# Minibinder mutations against the Hpt domain-containing protein from Fournierella sp.

Target sequence: MSENNYEALLGCGFDPKEALERFMNNQALLEKFLGKFLEDPTYSALCGAMERSDSAEAFRCVHTIKGVAGNLALHGLYDAACRLTETLRGAQSMEQAEQRGAGAAFDALCKQYTDTCDAIKSCIER

Starting binder sequence: QNEEYYYSSADYFVEVIVELGEEAAREDKDPEAYAKALINHLKKAEPEDREALLKVIEEVLRRGEKNPKSKKYIEAVRKALAEYLQ

Folding the sequences together gives this model.
């Protein structure tokens, strides 16, 4: 398998060798799960939680995004999700999380998520 | 709960376990390759999530015992888990 098949995703920190080790070295199966990631509404749920200042729900959503991105070797998104996760961990309010930098971390995650999803589409749709 | 999104990374792992198992059985893949793939997912998991993921793995294996075609895959996963946990 050529690394050029994932060129757009490499720019987002994707590690195809690492990912394939989790999918029996089956490229089609890996791409199936990358496609499932595109349809997962957890990111929309995170955005809603941030908008309504629900820091506990925002933590649950981003912790899930972090776990899934890590397992798919989407390291750019994983790192952004780690940062937001830590601003929200144990926060008693969104105000407390914002004082830890949640706003900036969320903005960075939104950019990484958008770029990562666009790159996934580019790779699995051609 | 809602089936339209992952409530936690454990929901993701349930899909992984099932889909990898179905693909392995469909392609008659080496049971050890399936088990290694599952262990590699577990190794990436956050330390605080590992106990929950192990419970998910055990539950999926237990439910799969009703299907004779799953036996060699279940045995490979249990062996790999025993090695991972020592």
């Amino acid at each position: 398998m050529s690394e050029n098949n994932y060129e757009a995703l490499l720019g987002c920190g994707f590690d195809p060798k690492e990912a394939l080790e989790r999918f029996m070295n089956n490229q089609a199966l890996l791409e199936k799960f990358l496609g499932k990631f595109l349809e997962d509404p957890t990111y929309s749920a995170l955005c809603g939680a941030m908008e309504r200042s629900d820091s506990a729900e925002a933590f649950r959503c981003v912790h899930t995004i972090k776990g899934v991105a890590g397992n798919l070797a989407l390291h750019g998104l994983y790192d952004a999700a780690c940062r937001l996760t830590e601003t929200l961990r144990g926060a008693q309010s969104m105000e407390q999380a914002e004082q830890r930098g949640a706003g900036a971390a969320f903005d960075a995650l939104c950019k990484q998520y958008t770029d990562t999803c666009d790159a996934i589409k580019s790779c699995i749709e051609r | 709960q809602n089936e339209e999104y992952y409530y936690s990374s454990a929901d993701y792992f349930v899909e992984v376990i099932v889909e990898l198992g179905e693909e392995a059985a469909r392609e008659d893949k080496d049971p050890e390759a399936y088990a290694k793939a599952l262990i590699n997912h577990l190794k990436k998991a956050e330390p605080e999530d590992r106990e929950a993921l192990l419970k998910v793995i055990e539950e999926v294996l237990r439910r799969g015992e009703k299907n004779p075609k799953s036996k060699k895959y279940i045995e490979a996963v249990r062996k790999a888990l025993a090695e991972y946990l020592q």

All structures and binding outcomes here came from computational prediction, not from measurement.

## The target's charged side chains

Once E to K at position 48 was introduced, the predicted interaction weakened greatly. In binder helix 3, E48 had made a hydrogen bond to target H63 and a salt bridge with target R89. Lysine found no lasting partner, probably because its positive charge did not suit the nearby arginine. The starting binder remained the working design.

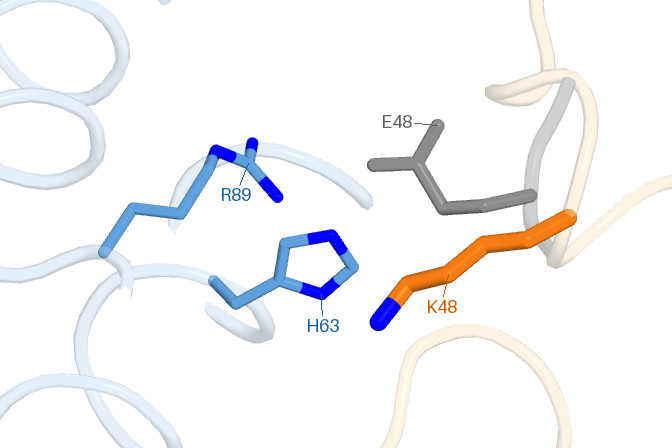
E to K at binder position 48 beside target H63 and R89, with the old side chain gray, the new one orange and target residues blue. Here and below, any dashes link polar atoms that lie close in one sampled model; the text counts only contacts that most of the models share.

For L to R at position 20 with K to I at position 44, predicted affinity was severely compromised. L20 in helix 1 had rested against target F23, M24 and L29, and K44 in helix 2 against target R22, G70 and N71. The mutant could not be placed reliably. A charge in the hydrophobic patch was a plausible cause, but neither mutation was isolated.

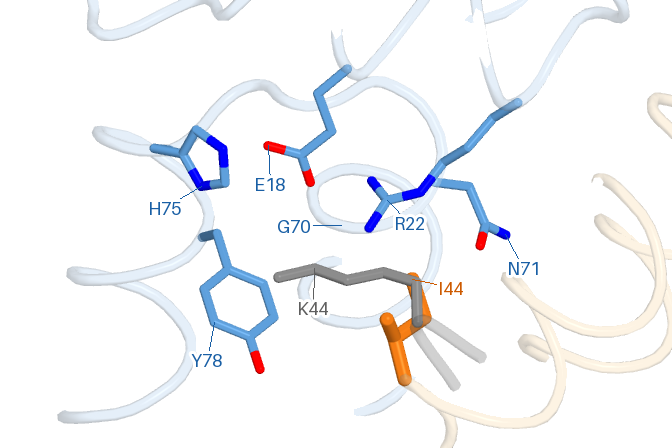
K to I at binder position 44, with target R22, G70 and N71.

With Y to F at position 34 and N to K at position 40, both in helix 2, the binder was expected to bind much worse. F34 sat against target M24, which tyrosine had only grazed. K40 still touched target E21 but lacked the hydrogen bonds N40 had made to E21's backbone and to target R22. Binder E48 also lost its bridge to target R89. These losses may have outweighed the added packing.

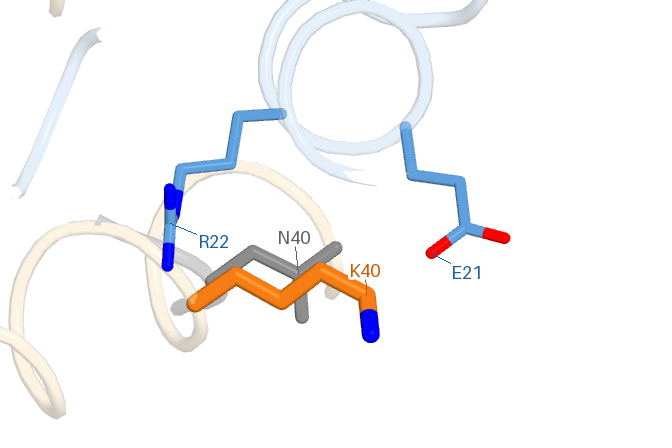
N to K at binder position 40, with target E21 and R22.

## Helix 1 and the surface around target N71

Once E to D at position 15 was introduced, the modelled interaction strengthened. Aspartate kept this helix 1 position in contact with target F33 and added a salt bridge with target K36. The shorter side chain apparently placed its carboxylate better for that lysine. This mutant became the working design.

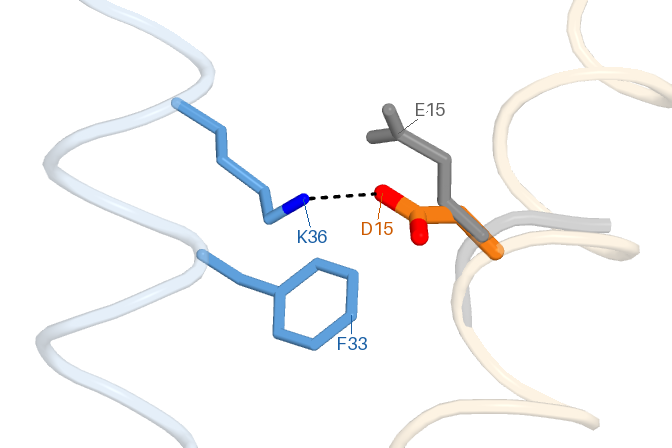
E to D at binder position 15, with target F33 and K36.

Predicted affinity for S to F at position 9 with E to R at position 46 was far lower. S9 in helix 1 had only brushed target T64, while loop residue E46 had a salt bridge with target K66 and a hydrogen bond to target Y78. No dependable complex emerged. Reversing the charge beside K66 was a likely problem, though the phenylalanine could not be cleared.

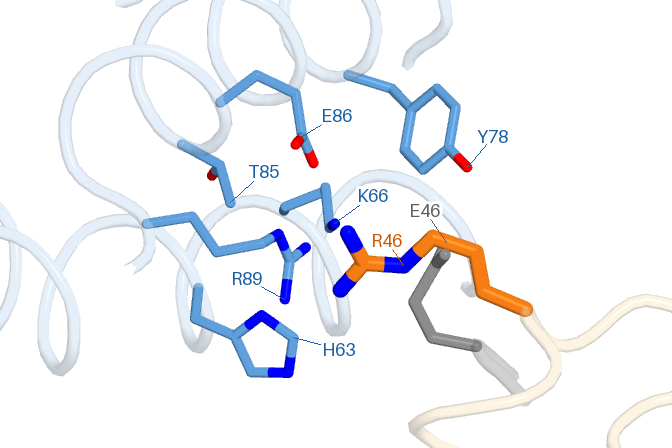
E to R at binder position 46, laid onto the earlier design's pose, with target K66, Y78 and R89.

When H to F at position 41 was made, the binder was predicted to bind much worse. The new ring in helix 2 touched target R22, F23 and N71, as histidine had, but could not hydrogen bond to the R22 backbone. This suggested that the site needed a polar group more than an aromatic ring.

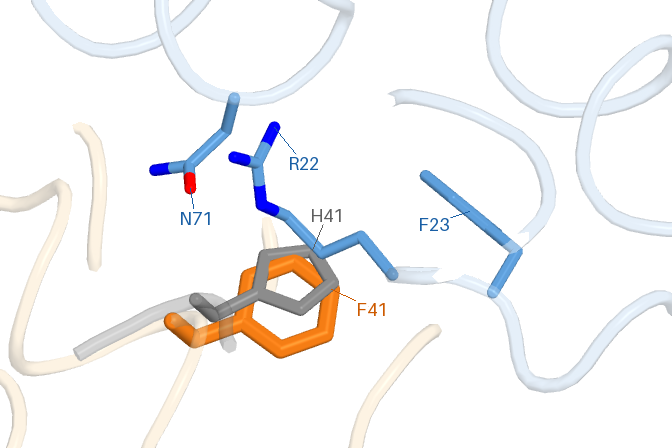
H to F at binder position 41, with target R22, F23 and N71.

## The patch around target M24

Once A to V at position 37 was introduced, the computed interaction persisted largely unaltered. Valine in helix 2 kept alanine's contact with target R22 and also reached target M24, while binder E23 lost its contacts with target M24 and N26. Gains and losses may have cancelled, and the mutation was set aside.

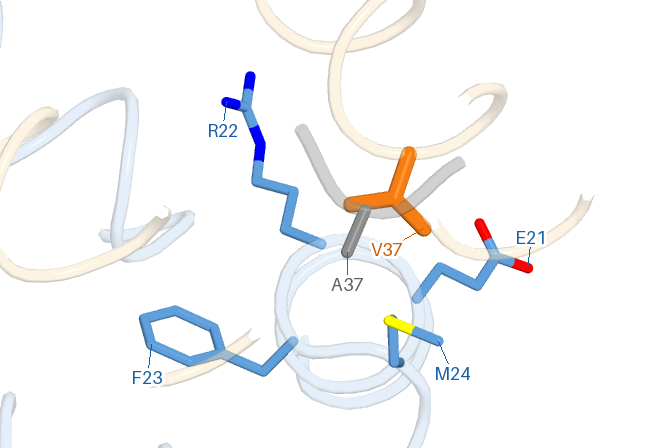
A to V at binder position 37, with target R22 and M24.

For L to R at position 20 with D to N at position 49, expected affinity fell steeply. D49 in helix 3 had hydrogen bonded to target H63, and L20 had covered target F23, M24 and L29. As with the earlier R20 mutant, the model found no trustworthy binding mode. That pointed toward arginine fitting poorly on this nonpolar patch, without proving it.

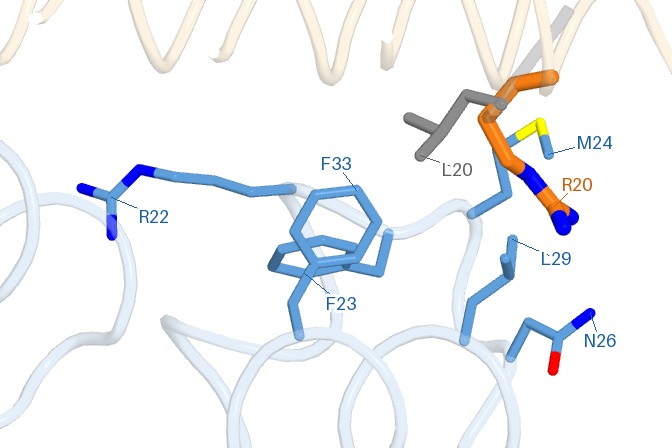
L to R at binder position 20, laid onto the earlier design's pose, with target F23, M24 and L29.

With S to Y at position 9 and A to V at position 37, the binder was predicted to bind better. Where serine had hardly reached the target, Y9 lay across target G67, V68 and N71 and hydrogen bonded to N71. Binder Y12 and H41 gained hydrogen bonds to N71 too, and V37 touched target M24 instead of R22. Since valine alone had changed little, tyrosine probably supplied the gain, its ring covering the surface left open by a small glycine. Both mutations joined D15 in the working design.

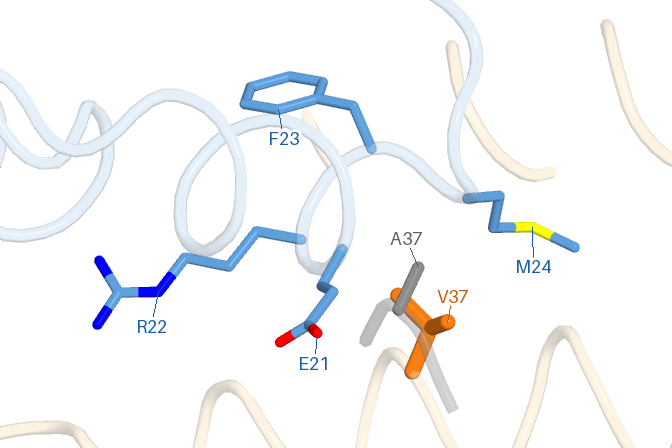
A to V at binder position 37, with target R22, F23 and M24.

## Helix 3 and the surface around target F33

Once K to G at position 55 was introduced, the predicted interaction stayed about the same. Neither residue at this helix 3 position made lasting contact with the target, which probably explained the tolerance. The working design kept lysine.

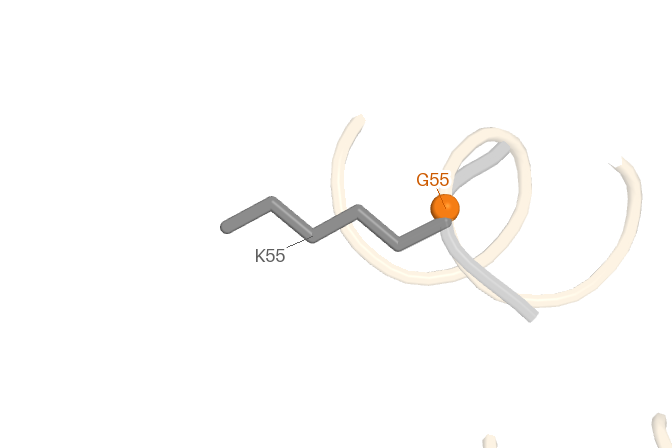
K to G at binder position 55, with no target residue near enough to draw.

Modelled affinity for Y to L at position 12 with V to M at position 16, both in helix 1, was badly compromised. Y12 had contacted target F33, V68 and N71 and hydrogen bonded to N71, whereas L12 touched only target K36. M16 kept valine's contacts with target F23 and F33 and extended to N71, but apparently could not make up for the missing tyrosine.

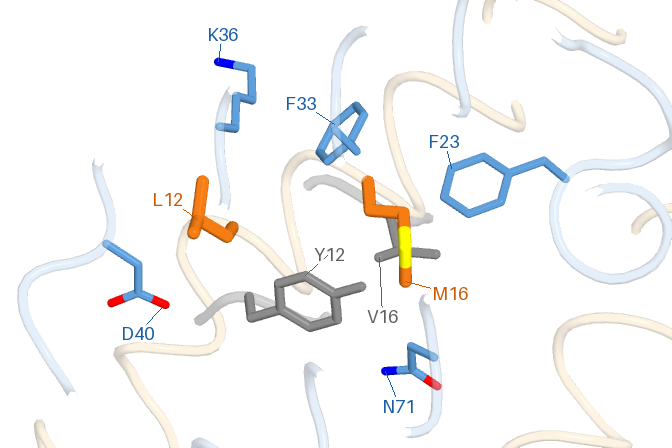
Y to L at binder position 12 and V to M at position 16, with the old binder laid onto the new pose near target F33, K36 and N71.

With E to R at position 19 and H to Q at position 41, the binder was expected to bind about equally well. R19 in helix 1 stayed against target L29 and F33, but lost glutamate's salt bridges with target K32 and K36 and brought a like charge near K32. Those bridges therefore seemed dispensable. Q41 preserved histidine's hydrogen bonds to target N71 and the R22 backbone. Neither mutation was kept.

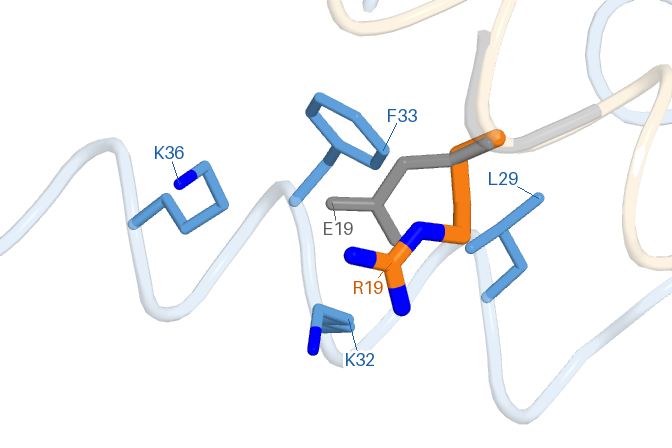
E to R at binder position 19, with target L29, K32, F33 and K36.

## The N-terminal loop and the contacts with target N71

Once Y to F at position 5 and Y to H at position 34 were introduced, the predicted interaction weakened drastically. Loop residue Y5 had lain against target P41, T42 and A45, and Y34 against target M24. The mutant's placement was too uncertain to give new contacts, so the cause remained unexplained.

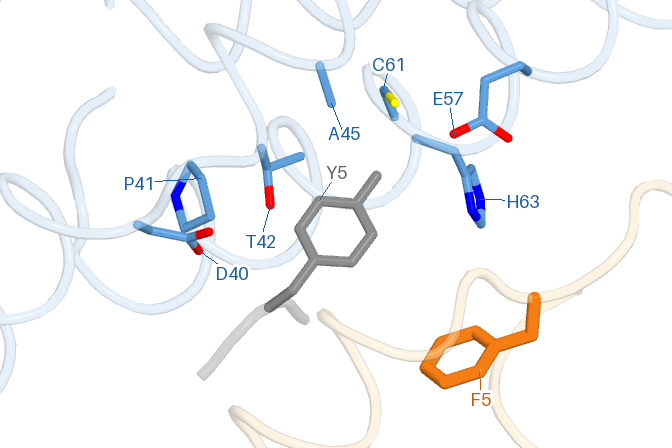
Y to F at binder position 5, laid onto the earlier design's pose, with target P41, T42 and A45.

For S to V at position 8 with D to Y at position 15, computed affinity was much poorer. V8 in the loop made fuller contact with target T64 than serine had. Y15 touched target F33 and K36 and hydrogen bonded to target K32, but the K36 salt bridge was gone, and binder Y9 slipped off target V68 and N71. Either loss could have mattered, and neither mutation could be singled out.

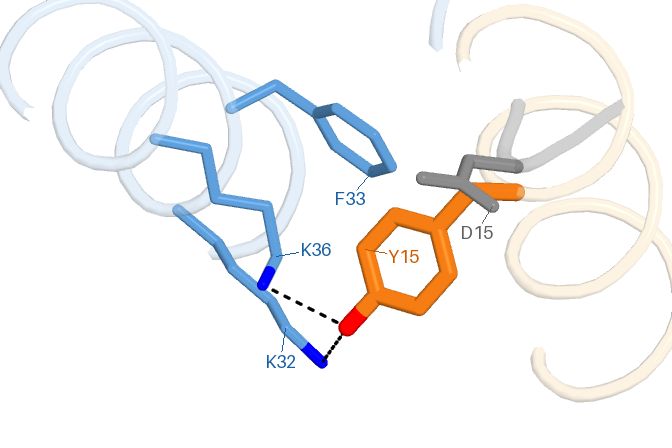
D to Y at binder position 15, with target K32, F33 and K36.

When Y to L at position 12 was made alone, the binder was predicted to bind far worse. Leucine still reached target F33, V68 and N71 but could not hydrogen bond to N71, and binder Y9 lost contact with V68. Hydrophobic contact alone was apparently no substitute for tyrosine's broad ring and hydroxyl.

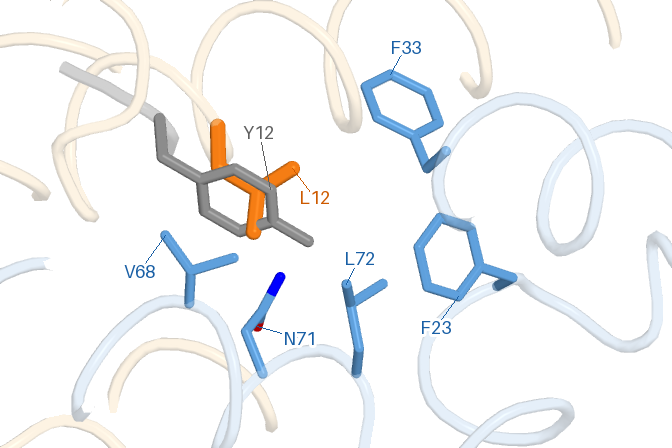
Y to L at binder position 12, with target F33, V68 and N71.

Once Y to N at position 7 and Y to L at position 12 were introduced, the modelled interaction weakened sharply. The backbone of loop residue Y7 had hydrogen bonded to target T64, whereas N7 held no stable contact. L12 retained only target F33. Because leucine alone had already caused a large drop, the effect of asparagine was unclear.

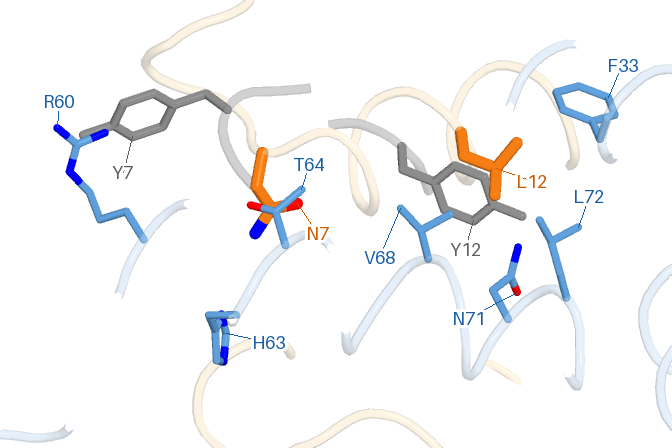
Y to N at binder position 7 and Y to L at position 12, with target F33, T64, V68 and N71.

Predicted affinity for H to Q at position 41 alone was essentially unaltered. Glutamine gave up histidine's packing against target R22 but kept the hydrogen bonds to its backbone and to target N71. Set beside the earlier phenylalanine mutant, this supported hydrogen bonding as the position's main role. The working design kept histidine.

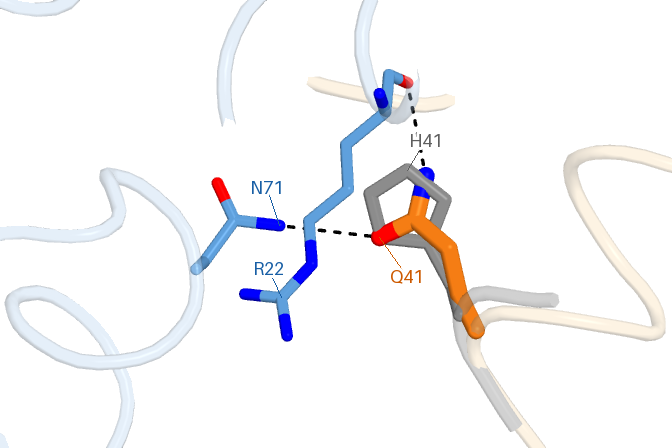
H to Q at binder position 41, with target R22 and N71.

## The whole interface

The best design carried S to Y at position 9, E to D at position 15 and A to V at position 37. It was predicted to bind far better than the starting binder, with a confidently modelled interface.

Its sequence was: QNEEYYYSYADYFVDVIVELGEEAAREDKDPEAYAKVLINHLKKAEPEDREALLKVIEEVLRRGEKNPKSKKYIEAVRKALAEYLQ

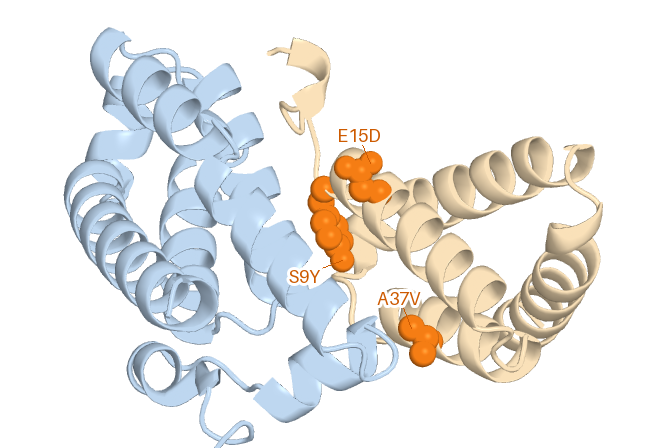
The final complex, with the target pale blue, the binder pale orange and the side chains that differ from the start as orange spheres.

The predictions favored tyrosines at binder positions 9 and 12, together covering target F33, G67, V68 and N71 and hydrogen bonding to N71. They also favored a hydrogen-bonding side chain, H or Q, at binder position 41, a short acid at 15 facing target K36, and an acid at 48 facing target H63 and R89. Less directly, they supported a hydrophobic residue at binder position 20, against target F23, M24 and L29, and an acid at 46, near target K66 and Y78. Binder positions 19, 37 and 55 tolerated the substitutions tried.

The clearest changes to avoid, according to the models, were leucine at binder position 12, phenylalanine at 41 and lysine at 48. Arginine at 20 or 46 was also suspect, although each was tested only alongside another mutation.